The target was a histone-like protein from Bundooravirus, possibly a single domain of it. Its site comprised several strands, a neighbouring helix and adjoining loops.

Target sequence: MAKYITRQITQTKVEAHIVKMNEDGTMIAEPIEPIVLEGNVSADKAQQKLNQLRKGDSPATVSKVEPTTDYYRMETTKFAELGEKIEAPEKTEQAV

Starting binder, a 125-residue nanobody: QVQLVESGGGSVQAGGSLRLSCAASGSIYRINVIGWFRQAPGKEREGVAALSTNGGKAYYANSVKGRFTVSLDNAKNTVYLQMNSLKPEDTALYYCAAHVPLYSGNEHEALFGYWGQGTQVTVSA

Numbering ran sequentially along each chain, with no antibody scheme. At the start, the binder's CDR1 and CDR2 reached the target helix at Gln47 and Asn51, CDR3 lay across the strands bearing Met27 and Thr61, and the framework met Glu23 and Gly25. All structures and outcomes were computed predictions, and none was checked by experiment.

## Design 1

My reading of the prediction was that p.Leu111Ile weakened binding greatly. In CDR3, Leu111 had rested against target Met27, Ile28 and Ala29; with isoleucine, the binder could not be placed reliably. The two side chains are isomers, so shape probably mattered here. The starting binder remained the incumbent, the best design so far.

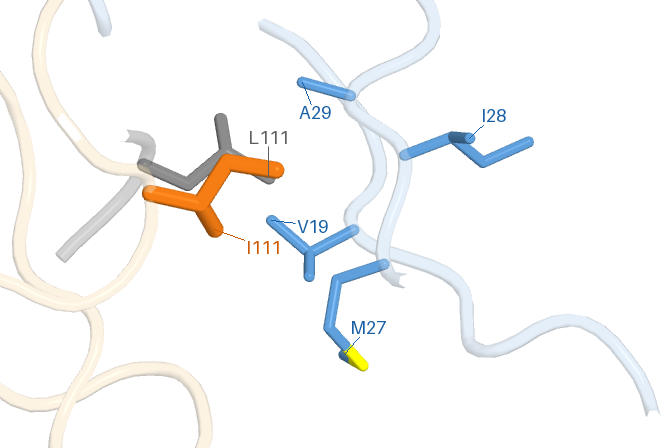
The p.Leu111Ile change, with the old side chain gray, the new one orange, and target Val19, Met27, Ile28 and Ala29 blue. Here and below, any dashes link polar atoms that lie close in one sampled model; the text goes by what most predictions agree on, which may be fewer bonds.

## Design 2

As a variant of the incumbent, p.Val100Tyr was a weaker predicted binder. Val100 in CDR3 had only grazed target Thr61, and the tyrosine version gave no dependable complex. So faint a contact did not explain the loss.

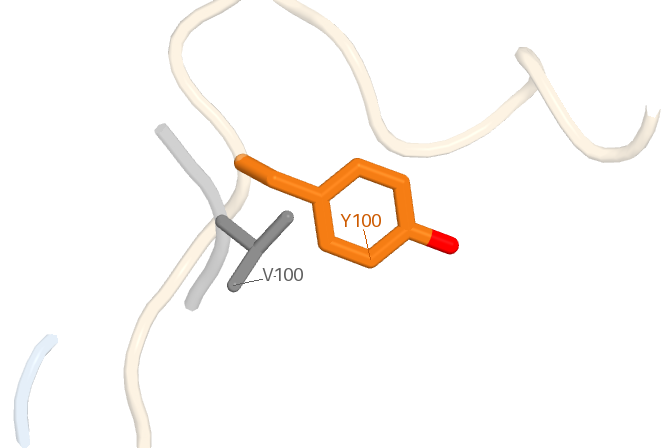
The p.Val100Tyr change, with no target residue close enough to draw.

## Design 3

Relative to the incumbent, p.Asn32Leu/p.Leu102Met was predicted to bind worse. In CDR1, Leu32 touched target Thr61 but could not make asparagine's hydrogen bonds to it and Gln47. In CDR3, Met102 merely brushed the target strand, giving up leucine's packing against Ala43 and Lys64 and its backbone hydrogen bond with Val62. Contacts also shifted elsewhere, and either change could have been responsible.

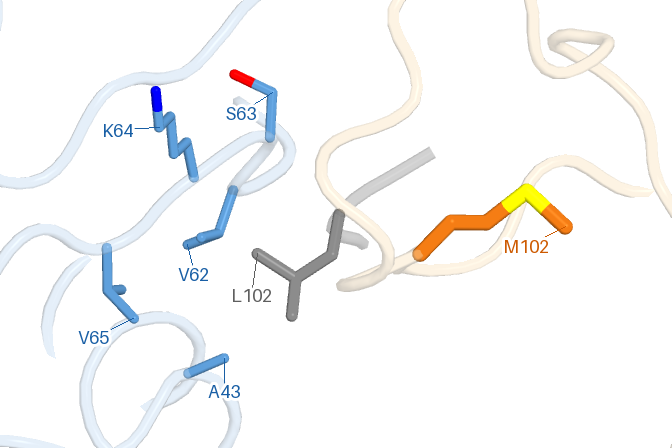
The p.Leu102Met change beside target Ala43 and Val62 through Val65.

## Design 4

The computed effect of p.Asn32Phe/p.Glu107Trp on binding was strongly negative. Binder Asn32 had hydrogen-bonded to target Gln47 and Thr61, while Glu107 in CDR3 scarcely reached Met27. No trustworthy bound arrangement emerged, so crowding by either aromatic side chain was only a possibility.

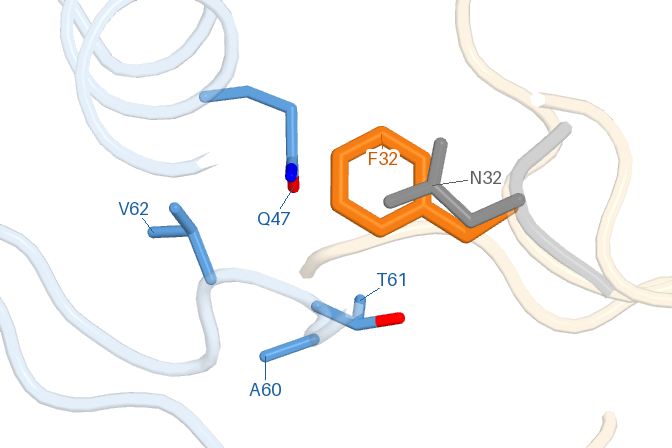
The p.Asn32Phe change, laid onto the earlier pose, with target Gln47, Ala60, Thr61 and Val62.

## Design 5

Should the binder carry p.Asn32Thr, its affinity was expected to rise, and this design became the incumbent. Thr32 kept the hydrogen bond to target Thr61 and packed against both Thr61 and Gln47. A compact side chain offering both a hydroxyl and a methyl apparently suited this spot, although the hydrogen bond to Gln47 disappeared, as did those from binder His108 to the target's Met27 backbone.

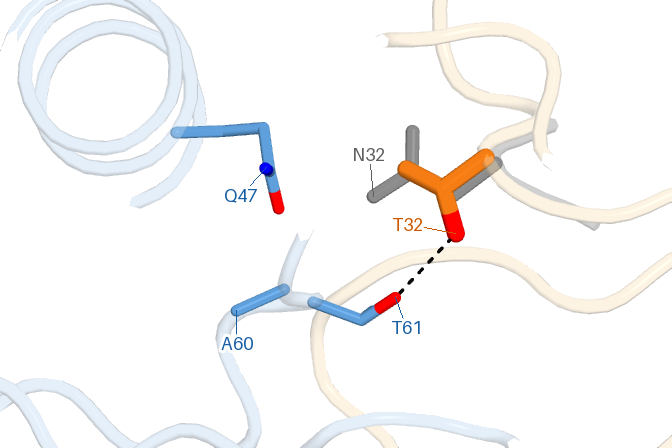
The p.Asn32Thr change beside target Gln47, Ala60 and Thr61.

## Design 6

I took the prediction to mean that p.Phe112Trp weakened binding severely. Phe112 in CDR3 had lain against target Met27, a commonly favourable pairing of aromatic ring and sulfur-bearing side chain. With tryptophan the placement became uncertain, perhaps because the larger ring did not fit.

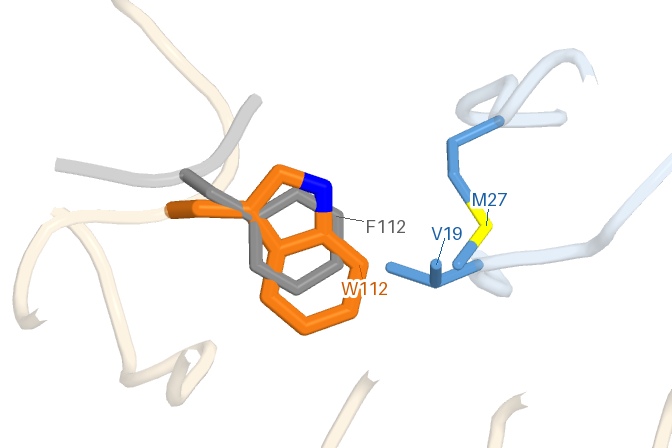
The p.Phe112Trp change near target Val19 and Met27.

## Design 7

As a variant of the incumbent, p.Phe112Leu was a far weaker predicted binder. Leucine kept the position hydrophobic but removed the ring beside target Met27, and again no reliable complex formed. With both larger and smaller replacements losing, phenylalanine's particular shape seemed important.

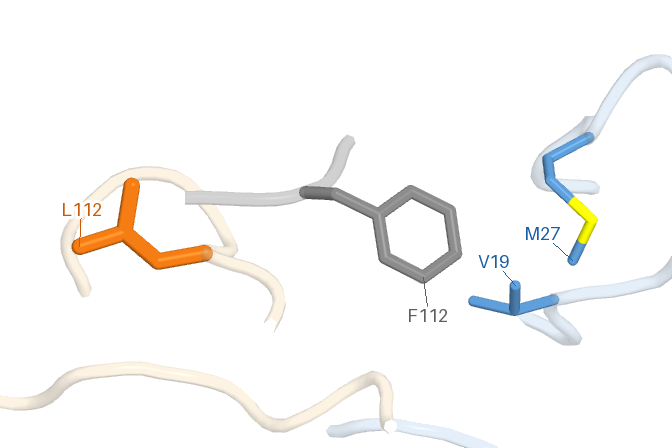
The p.Phe112Leu change near target Val19 and Met27.

## Design 8

Relative to the incumbent, p.Gly55Asn bound worse in the prediction. In CDR2, asparagine turned a glancing contact with target Pro59 into real packing, but binder Tyr59 lost contact with target Lys20. The loop may have needed glycine's backbone freedom more than an added side chain.

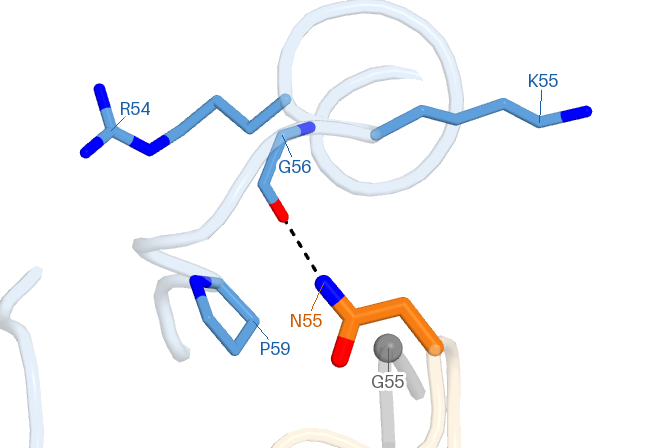
The p.Gly55Asn change with target Arg54, Lys55, Gly56 and Pro59.

## Design 9

The modelled effect of p.Ser52Gln/p.Val100Ile on binding was roughly neutral, and the incumbent stayed. Gln52 in CDR2 preserved serine's contact with target Pro59 and reached far enough to hydrogen-bond with the Val19 backbone. Binder Ile100, like valine, hardly met target Thr61. The added bond brought no evident net gain in this pairing.

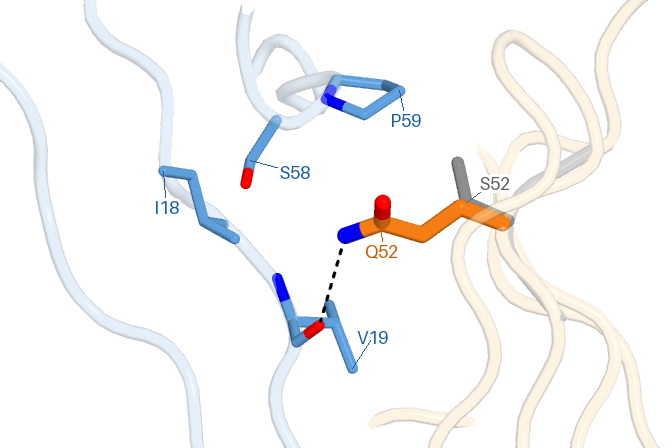
The p.Ser52Gln change with target Ile18, Val19, Ser58 and Pro59.

## Design 10

With p.Ile28Thr in the binder, its predicted affinity rose, and the change was carried forward. Neither side chain at this CDR1 position touched the target consistently, so the contacts left the gain unexplained.

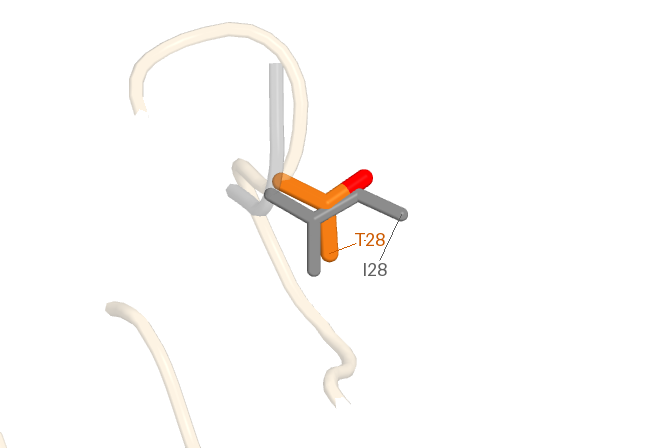
The p.Ile28Thr change, with no target residue close enough to draw.

## Design 11

My reading was that p.Thr32Asn/p.Glu107Tyr sharply weakened predicted binding. Binder Asn32 retained the hydrogen bond to target Thr61 but shifted its packing to Pro59. Binder Tyr107 settled against target His17 and Ser63, whereas glutamate had skimmed Met27. Meanwhile, binder Asn54 lost its hydrogen bonds to target Asn51 and Ala60, and binder Leu102 its backbone bond to Val62. The new packing may have pulled the loops out of position.

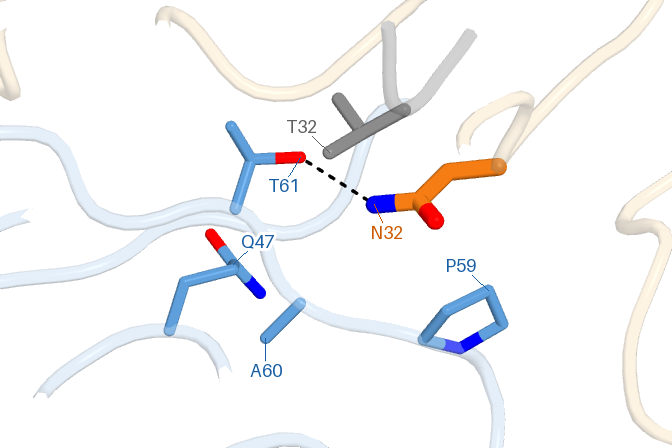
The p.Thr32Asn change with target Gln47, Pro59, Ala60 and Thr61.

## Design 12

As a variant of the incumbent, p.Thr32Asn alone was a weaker computed binder. Asparagine maintained the contacts with target Thr61 and regained a hydrogen bond to Gln47, but binder Asn54 lost its bond to the target's Ala60 backbone. Threonine perhaps accommodated the neighbouring CDR2 better. The milder setback suggested that Tyr107 had added to the damage in Design 11.

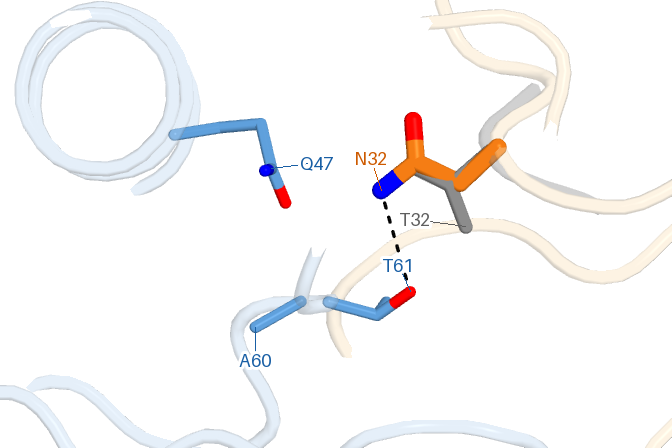
The p.Thr32Asn change with target Gln47, Ala60 and Thr61.

## Design 13

Relative to the incumbent, p.His99Asn was expected to bind worse. This CDR3 position still sat against target Val19 and Thr61, but its hydrogen bond switched from His17 to Thr61. Although binder Leu111 and Phe112 gained packing, binder Asn54 lost its bonds to target Asn51 and Ala60. Histidine's longer reach plausibly helped keep the interface aligned.

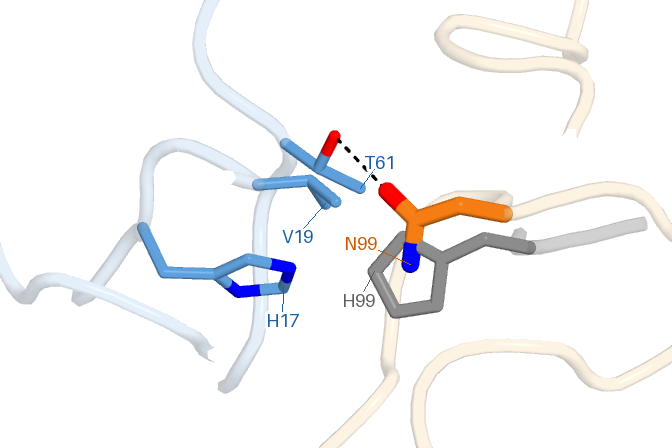
The p.His99Asn change with target His17, Val19 and Thr61.

## Design 14

The predicted effect of p.Pro101Ile/p.Leu102Gly on binding was positive, and both CDR3 changes entered the incumbent. Ile101 kept proline's contact with target Gln47 and took over Ala43 from binder Leu102. Gly102 gave up target Lys64 but held the backbone hydrogen bond with Val62, which requires no side chain. This division of work may have fitted helix and strand better, though neither change was tested alone.

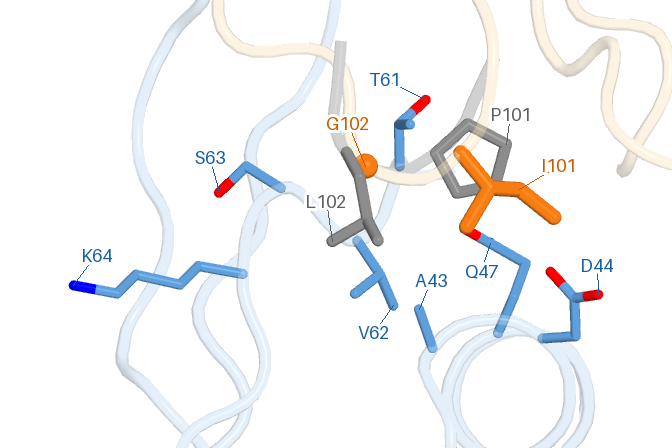
The p.Pro101Ile/p.Leu102Gly changes with target Ala43, Asp44, Gln47 and Thr61 through Lys64.

## Design 15

Should the binder carry p.Thr32Ile/p.Ala50Val, its affinity was predicted to fall. Binder Ile32 leaned on target Gln47 and Thr61 but lacked the hydroxyl that had bonded to Thr61. Val50 in CDR2 touched target Met27, as alanine had, while binder Leu111 lost contact with target Ala29. Either the missing bond or extra bulk near Met27 could have caused the decline.

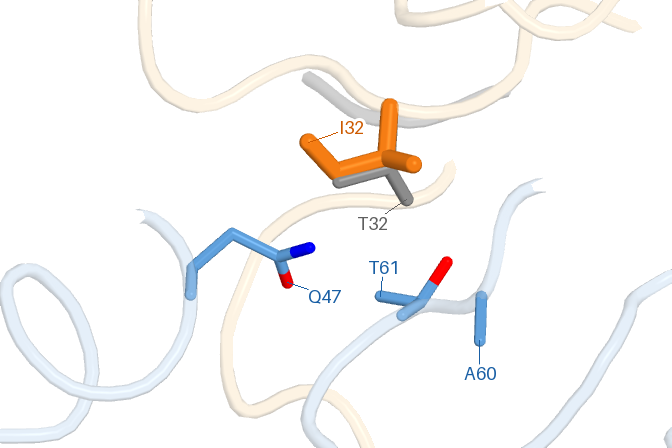
The p.Thr32Ile change with target Gln47, Ala60 and Thr61.

## Design 16

I read the prediction as showing that p.Gly55Asn weakened binding in this newer incumbent too. Asn55 again pressed against target Pro59, which glycine had only grazed. However, binder Ser52 lost its contact with that proline, and binder Asn54 lost its packing against target Asn51 and its bond to Ala60. The added side chain seemed to disturb the rest of CDR2.

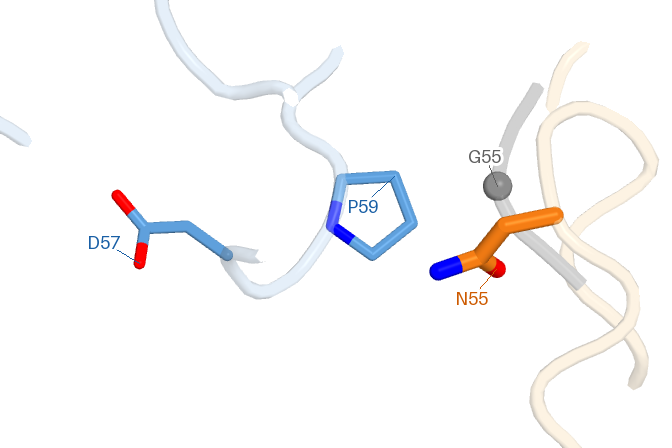
The p.Gly55Asn change with target Asp57 and Pro59.

## The resulting binder

The best design overall carried p.Ile28Thr/p.Asn32Thr/p.Pro101Ile/p.Leu102Gly. It was predicted to bind far better than the start, with a confidently modelled interface.

Final sequence: QVQLVESGGGSVQAGGSLRLSCAASGSTYRITVIGWFRQAPGKEREGVAALSTNGGKAYYANSVKGRFTVSLDNAKNTVYLQMNSLKPEDTALYYCAAHVIGYSGNEHEALFGYWGQGTQVTVSA

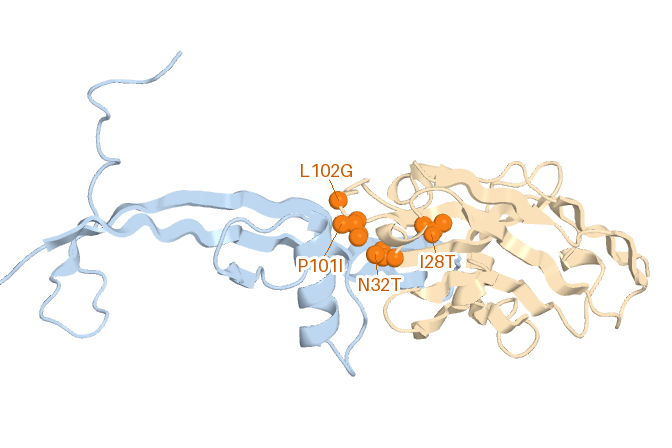
The whole final complex, with the target pale blue, the binder pale orange and side chains that differ from the start as orange spheres.

The predictions favoured a closely fitted hydrophobic surface around target Met27, built from binder Phe37, Ala50, Leu111 and Phe112. Backbone hydrogen bonds tied binder Gly47, Asn62, Gly102 and His108 to target Gly25, Glu23, Val62 and Met27, respectively.

Near target Thr61, they favoured a small hydrogen-bonding threonine at binder position 32 and a histidine at 99 reaching target His17. Against the target helix, the best design placed hydrophobic Ile101, paired with Gly102, while binder Asn54 hydrogen-bonded to Asn51 and binder Arg30 formed a salt bridge with Asp44. Threonine was preferred at binder position 28 without any steady contact.

In the binder, the predictions argued against reshaping Leu111 or Phe112 even conservatively, and against asparagine at 55 or tyrosine at 100. Larger hydrophobic residues at 32 and aromatics at 107 also fared poorly, though they were tried only in combinations. Preserving the existing fit was generally favoured over adding a contact that displaced others.